# A minibinder for an Enterococcus DUF1129 protein

The target was a DUF1129 domain-containing protein from Enterococcus.

Target sequence: MDYETKLKDECLIGIKEGRIEEKNRNARNIIIAFKANQAAPSFIFQFVKSAFKDDLTDEEIQQMIDEVEERN

Starting binder sequence: SLSPKEQSEIIKKSIEELLERLKKLLDEYIRKGSSEIIIDRAEQGINIFKAGLEAADELDKYDKKDVKLLAKVLELLIGTYNDVAN

Computed backbone of the complex, before any changes:
Amino acid sequence: MDYETKLKDECLIGIKEGRIEEKNRNARNIIIAFKANQAAPSFIFQFVKSAFKDDLTDEEIQQMIDEVEERN
Amino acid sequence: SLSPKEQSEIIKKSIEELLERLKKLLDEYIRKGSSEIIIDRAEQGINIFKAGLEAADELDKYDKKDVKLLAKVLELLIGTYNDVAN
């Protein structure tokens, strides 16, 4: 593998990691908004699970719900 | 005084209007040649809105109080996309 091919591979990895972070940002923004409006935690979990079923595991969803501060 | 079906249709209509706004924003990102990261975020947003439409159809599965928040929460999500564009 020459240097140009290796550099392109590393750039593609960075793009993929950026996509994951943006998807996680969507999930966190939704959780923040629901919590600020006092939605039931079970509803938040089920909705995020439905919306992100191919991207987030149950454990990741619950961790996000537990971590995210309410916004006023 | 509205039936559950009537409430579902009002919520769905609100979400559908917001979804059209998001689709227009995605089209603009594509036309402008925005990064794949921004386009992927907007496409994930469309999937989130589709989940919102499904939830609005299932009012008997969920607490009505929570389902009524969908349009508000999804509108806030669109707002985060507009901030990136500015």

All structures and binding effects were predicted from computed models of the complex, and none was measured.

## Helix 3 and the start of helix 2

The first variant carried Leu77→Gly, and predicted affinity was neither gained nor lost. In the starting design, this helix 3 leucine lay against target Asn26 and Ile30, whereas glycine made no lasting contact. The binder shifted, and its helix 2 picked up interactions with target Lys23, Ser50 and Ala51, which may have offset the loss. The starting design remained the parent, meaning the best design so far and the basis of the next variant.

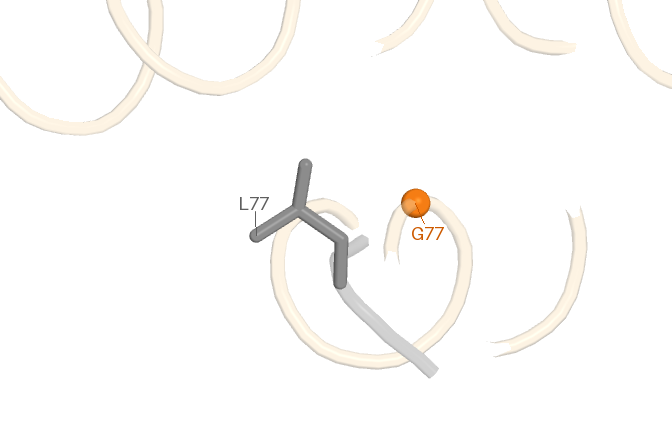
Leu77→Gly, with the old binder laid onto the new pose; close-ups show the old side chain in gray, the new one in orange and target residues in blue, though none is near enough here. Only one of the repeated predictions is pictured each time, with dashes for its possible hydrogen bonds; the discussion ignores those that don't recur across predictions.

Ile37→Val, when placed in the parent, left modelled binding about where it was. The isoleucine on helix 2 rested on target Gly18 and Glu22, and valine kept those contacts while also touching Arg19. The smaller branched side chain seemed an adequate substitute but brought no advantage, and it was not kept.

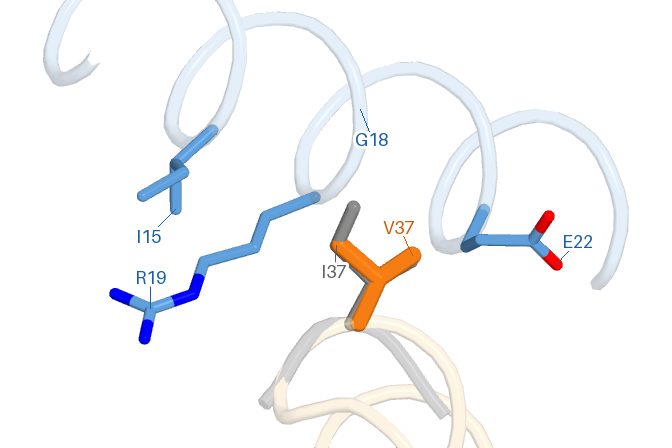
Ile37→Val beside target Ile15, Gly18, Arg19 and Glu22.

Benchmarked against the parent, the Val73→Ile variant ranked lower for predicted binding. The valine on helix 3 sat on a hydrophobic patch formed by target Ile30, Ala33 and Phe34. Isoleucine held on to Ala33 and Phe34 but lost Ile30, and nearby binder Leu69 came away from target Ala39. The extra methyl group probably disturbed a close fit.

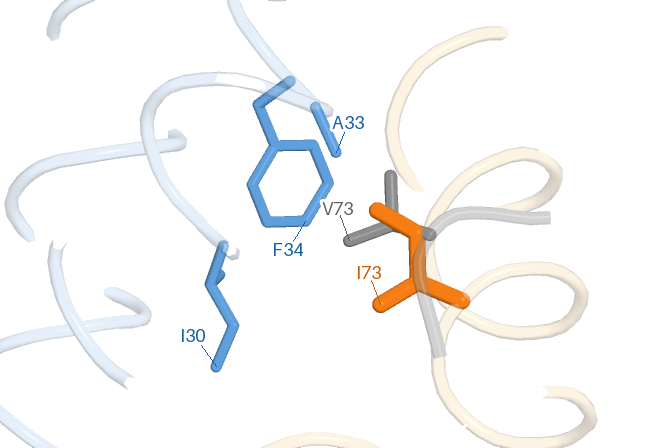
Val73→Ile with target Ile30, Ala33 and Phe34.

Tyr81→Asn appeared highly detrimental to computed binding. Further along helix 3, the tyrosine had both leaned on target Asn26 and hydrogen bonded to it. With asparagine, the binder could not be placed reliably on the target, so there were no new contacts to interpret. Asparagine can also form hydrogen bonds, but it may have lacked the reach or the packing surface of the ring.

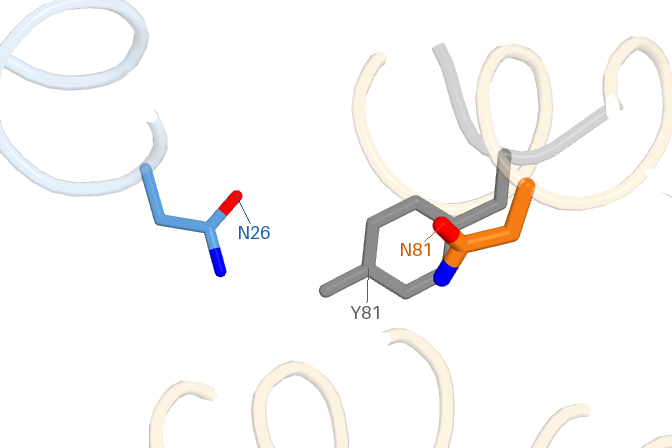
Tyr81→Asn and target Asn26.

According to the model, Asp40→Glu left the strength of the interface essentially intact. The aspartate on helix 2 lay against target Arg19 and formed a salt bridge with it. Glutamate gave up the packing but preserved the bridge, suggesting that the flexible arginine could accommodate a longer acid. The parent was unchanged.

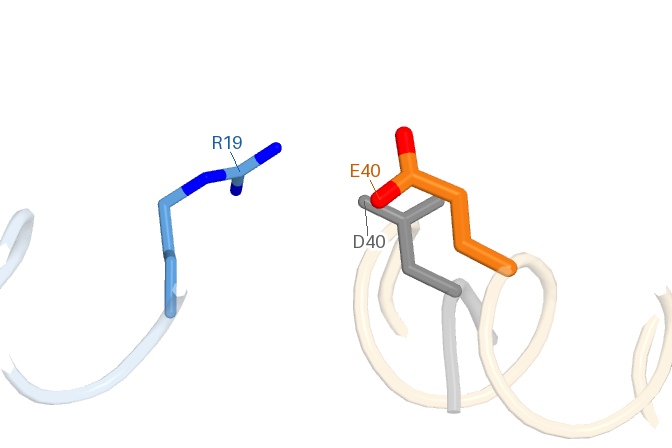
Asp40→Glu next to target Arg19.

## The hydrophobic face of helix 3

The Leu69→Ile variant was expected to bind more weakly than the parent. Leucine and isoleucine both contacted target Phe34, Asn37 and Ala39. Elsewhere, binder Leu70 gained target Phe34 and binder Ile48 lost target Asn26. These contacts did not clearly explain the decline, although branching closer to the backbone may have suited the site or the helix less well.

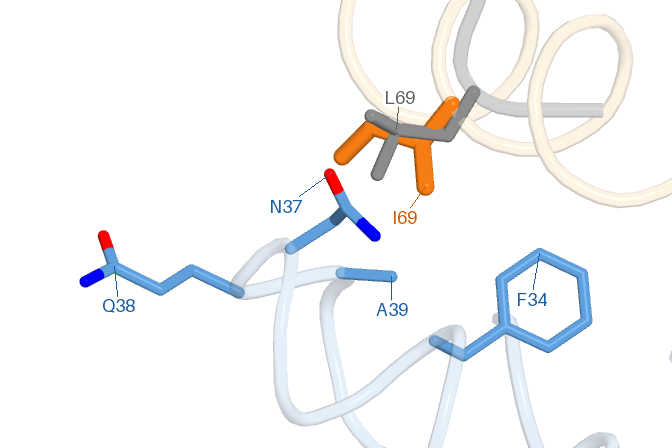
Leu69→Ile among target Phe34, Asn37, Gln38 and Ala39.

As a result of Leu77→Met, predicted affinity was lost. Methionine touched target Asn26 and Ile30 just as leucine had, so the contacts offered no explanation. Since glycine had been tolerated here, the cost more plausibly came from accommodating a longer, flexible side chain than from losing the leucine.

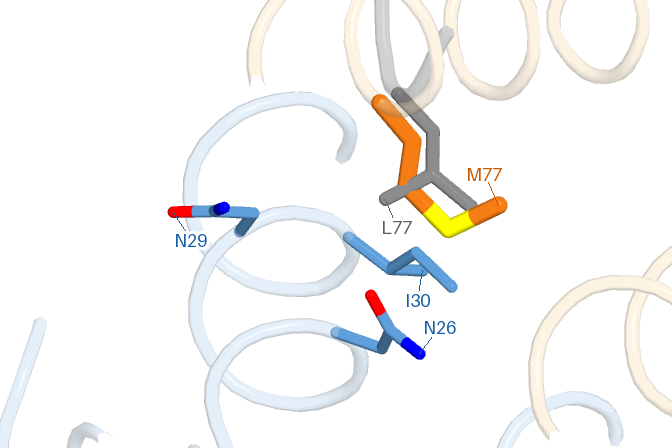
Leu77→Met near target Asn26, Asn29 and Ile30.

Introducing Leu76→Pro into the parent made little difference to modelled binding. The leucine only grazed target Ala33, and proline had no persistent partner, so little direct contact was at stake. Other contacts were exchanged, with binder Leu74 reaching target Phe47 and binder Ile48 leaving target Asn26. Proline usually strains a helix, which makes this tolerance a poor basis for a general rule. The mutation was not retained.

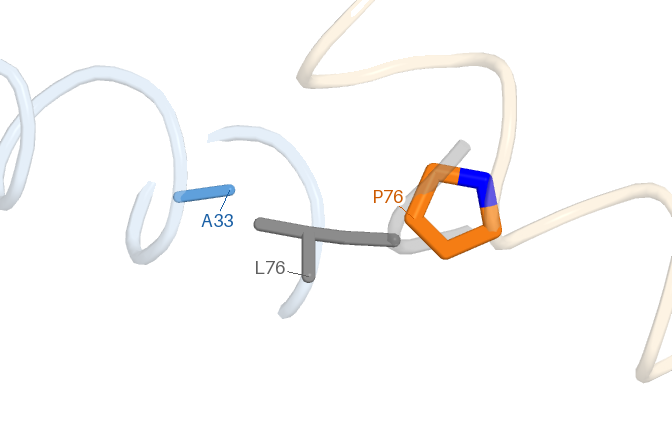
Leu76→Pro beside target Ala33.

Compared with the parent, the Leu77→Phe variant ranked lower for computed binding. The ring kept leucine's contacts with target Asn26 and Ile30, but binder Val73 lost Ile30, binder Ile48 lost Asn26, and binder Arg41 no longer packed against target Glu22. The bulkier residue may have crowded its neighbors off the target. Together with glycine and methionine, this suggested that position 77 tolerated removal of its side chain better than extension.

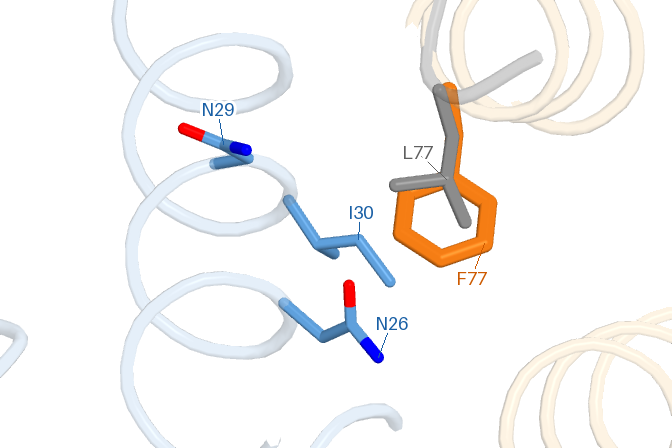
Leu77→Phe with target Asn26, Asn29 and Ile30.

## Polar positions on helix 2 and the patch around target Phe34

Asp40→Tyr appeared inconsequential for predicted binding. Tyrosine could not maintain the salt bridge to target Arg19, but it lay against both Arg19 and Glu22. Long charged side chains offer nonpolar stems for a ring to rest on, and this packing may have compensated for the missing charge pair. The parent kept its aspartate.

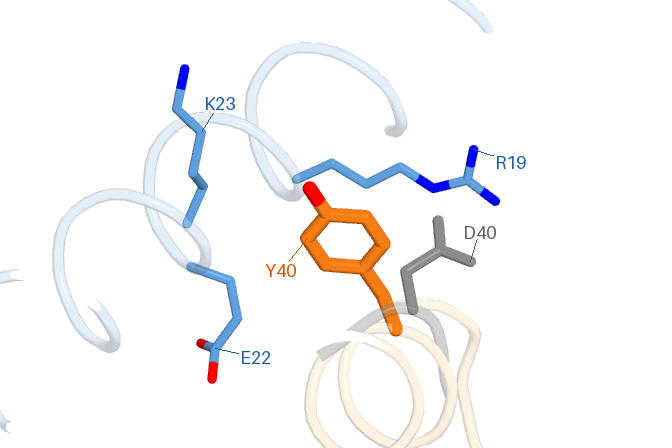
Asp40→Tyr alongside target Arg19, Glu22 and Lys23.

The model indicated that Glu54→Asp left the interface about as strong as before. The glutamate, late in helix 2, only brushed target Ser50, and the shorter aspartate made no regular contact. Giving up such a marginal interaction apparently cost little, and the variant was set aside.

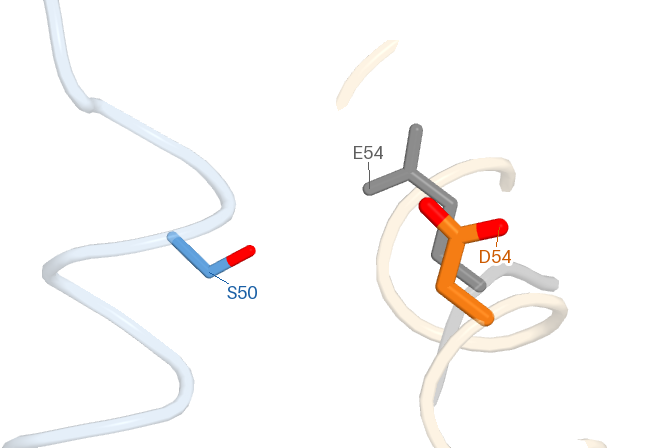
Glu54→Asp and target Ser50.

The Leu69→Gln variant was predicted to bind far more weakly than the parent. On helix 3, glutamine stayed against target Asn37 and Ala39 and formed hydrogen bonds to the target backbone at Asn37, Gln38 and Ala39, but it lost leucine's contact with Phe34. Burying an amide means stripping away its water, and the new bonds probably could not repay both that cost and the lost hydrophobic packing. With the isoleucine result, this pointed to a need for leucine's shape as well as its nonpolar character.

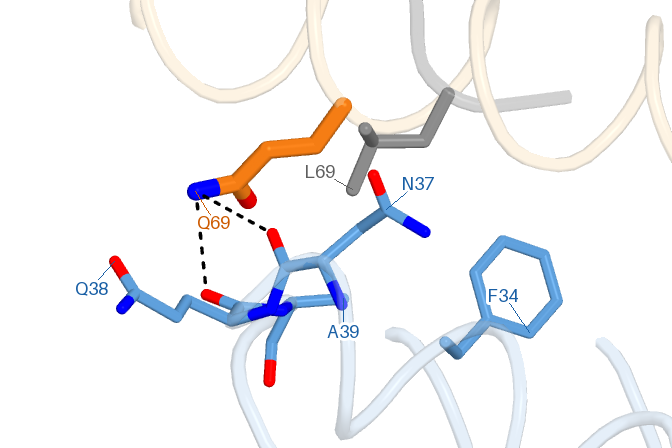
Leu69→Gln with target Phe34, Asn37, Gln38 and Ala39.

With Val73→Leu, computed affinity for the target fell. Like isoleucine before it, leucine retained target Ala33 and Phe34 but lost Ile30, and binder Leu69 again separated from target Ala39. Two differently branched residues had produced the same pattern, which implicated their shared increase in size over valine.

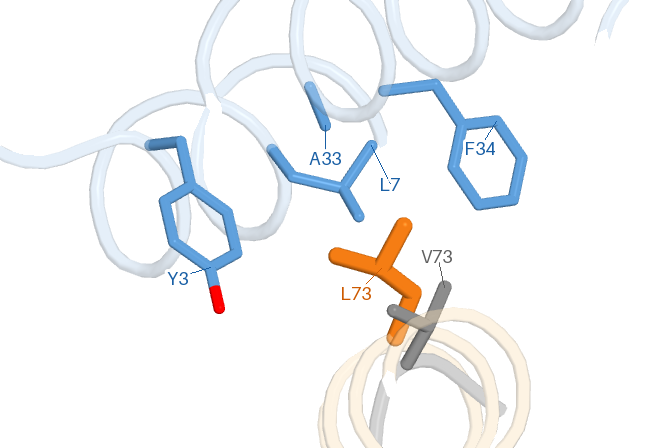
Val73→Leu, with the old binder laid onto the new pose, near target Tyr3, Leu7, Ala33 and Phe34.

Placed in the parent, Gln44→Lys left predicted binding roughly unchanged. The glutamine in the middle of helix 2 had rested against target Lys23 and Phe52, whereas lysine merely skimmed Asn26. Binder Glu36 and Asp40 also lost their salt bridges to target Arg19, while binder Leu70 gained target Phe34. The even result was not obvious from these changes, and it hinted that the bridges contributed little. Glutamine stayed.

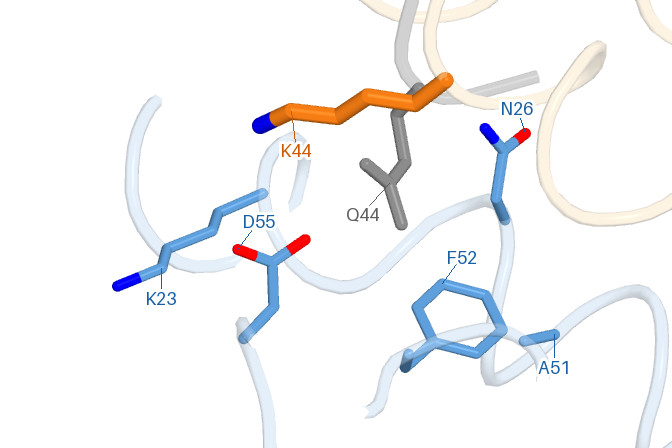
Gln44→Lys amid target Lys23, Asn26, Ala51, Phe52 and Asp55.

Set against the parent, the Glu36→Asp variant ranked about equally for modelled binding. The glutamate at the start of helix 2 had packed and paired with target Arg19, and the shorter aspartate held no stable contact. Salt bridges at the edge of an interface compete with water, which may be why this one was dispensable. The starting design was still the parent.

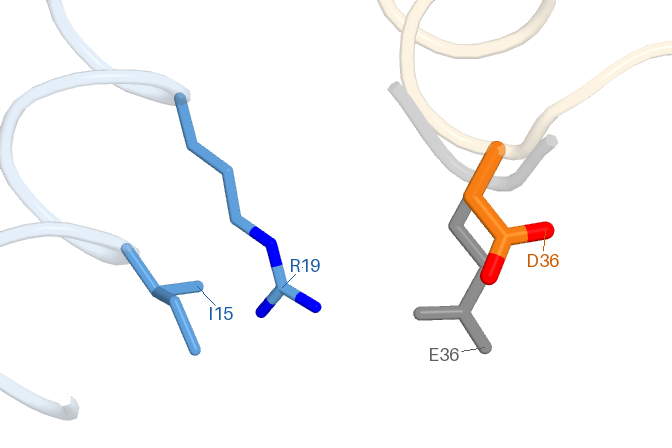
Glu36→Asp near target Ile15 and Arg19.

## The later turns of helix 2, and helix 1

Ala55→Lys appeared beneficial to predicted binding, and this variant became the parent. Alanine, near the end of helix 2, had scarcely reached target Phe47, but lysine lay against Phe43, Gln46 and Phe47. It formed no salt bridge with the target, so the likely benefit was its long hydrocarbon stem covering the aromatic rings.

The binder also shifted. Its Asp40 gained a salt bridge to target Lys23, its Asn47 settled on target Ala51, and its Glu54 hydrogen bonded to target Ser50, while its Ile37 and Arg41 stopped packing against target Glu22. The same gains had accompanied Leu77→Gly without an improvement, which suggested that the lysine's own contacts mattered.

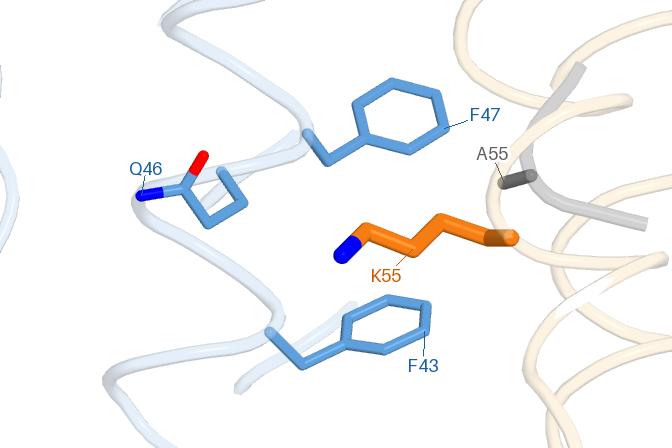
Ala55→Lys with target Phe43, Gln46 and Phe47.

In the model, Asn47→Gln weakened the interface relative to the new parent. The asparagine on helix 2 had sat against target Ala51, while glutamine made only glancing contact with target Ser50, Ala51 and Asp54. Both residues carry an amide, so the added length was probably what spoiled the fit. Asparagine was kept.

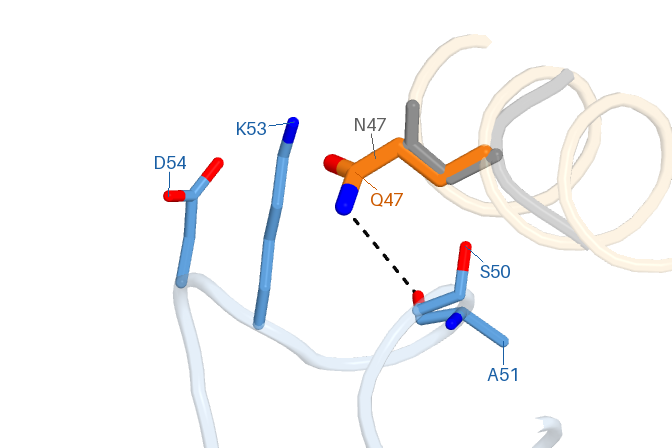
Asn47→Gln beside target Ser50, Ala51, Lys53 and Asp54.

The Ser14→Lys variant was expected to bind more strongly than the parent, and it was carried forward with Lys55 still in place. Neither serine nor lysine at this helix 1 position made sustained contact with the target, so the contacts did not account for the gain. Lysine favors helices more than serine does and adds a positive charge, but an effect through stability or long-range electrostatics remained conjecture.

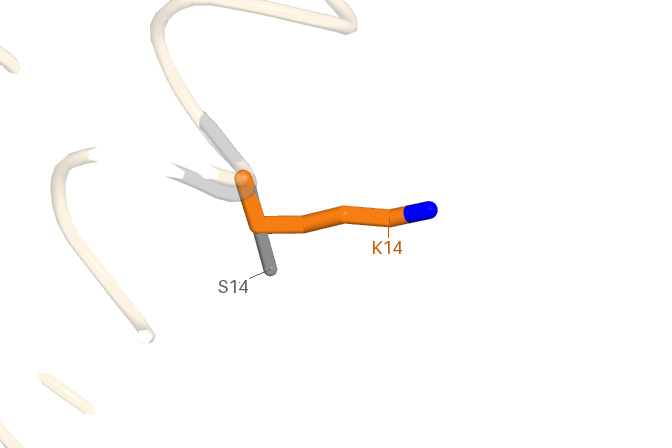
Ser14→Lys, with no target residue close enough to be drawn.

As a result of Lys55→Ala, which restored the original residue while retaining Lys14, predicted affinity dropped sharply. The packing against target Phe43, Gln46 and Phe47 dwindled to a light touch on Phe47. The binder moved again, losing the salt bridge from its Asp40 to target Lys23 and the hydrogen bond from its Gln44 to the backbone of target Ala51. This supported the inference that Lys55 helped hold the pose and that Lys14 could not stand in for it. The parent kept both lysines.

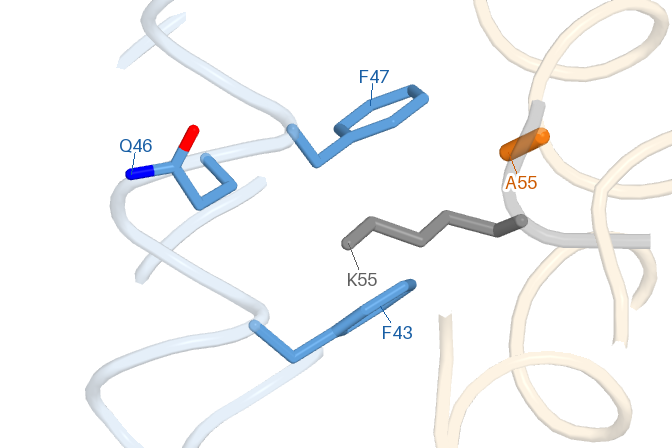
Lys55→Ala with target Phe43, Gln46 and Phe47.

## The interface as a whole

The best design was Ser14→Lys/Ala55→Lys. It ranked far above the starting design for predicted binding, and its interface was modelled with confidence.

Final binder sequence: SLSPKEQSEIIKKKIEELLERLKKLLDEYIRKGSSEIIIDRAEQGINIFKAGLEKADELDKYDKKDVKLLAKVLELLIGTYNDVAN

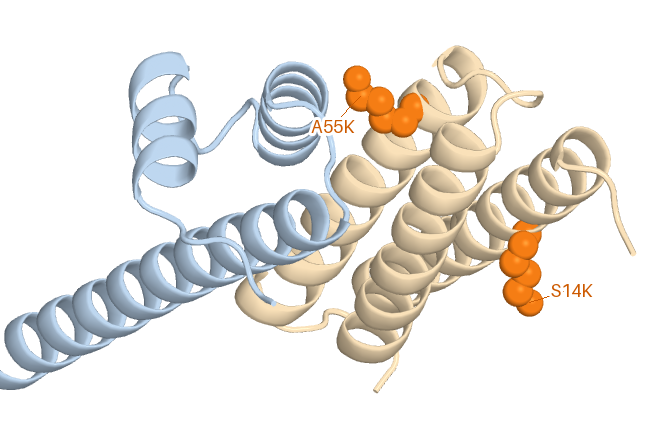
The whole final complex, with the target in pale blue, the binder in pale orange and the side chains from Ser14→Lys/Ala55→Lys as orange spheres.

The predictions favored a binder that covered the target's aromatic surface at Phe34, Phe43 and Phe47 with closely fitting side chains. On helix 2, the clearest preference was for lysine over alanine at position 55, probably for its reach across target Phe43, Gln46 and Phe47. Binder Ile48 and Ala51 also covered target Phe47, and binder Leu59 met target Phe43, although none of these was varied. At binder position 47, the short asparagine was preferred to glutamine against target Ala51.

On helix 3, the predictions favored leucine at 69 and the compact valine at 73, both of which lay on target Phe34 in the final complex. They also supported keeping binder Tyr81, whose replacement was very costly in the starting design, even though it was not among the final contacts. Away from the interface, binder Lys14 helped for reasons that remained unclear.

The polar end of helix 2, facing target Arg19, Glu22 and Lys23, was more permissive. No mutation at binder position 36, 37, 40 or 44 appreciably changed predicted binding, though all were tried before Lys55 shifted the pose. The changes that the predictions argued against were glutamine or isoleucine at binder position 69, residues larger than valine at 73, methionine or phenylalanine at 77, asparagine at 81, a longer amide at 47 and a return to alanine at 55.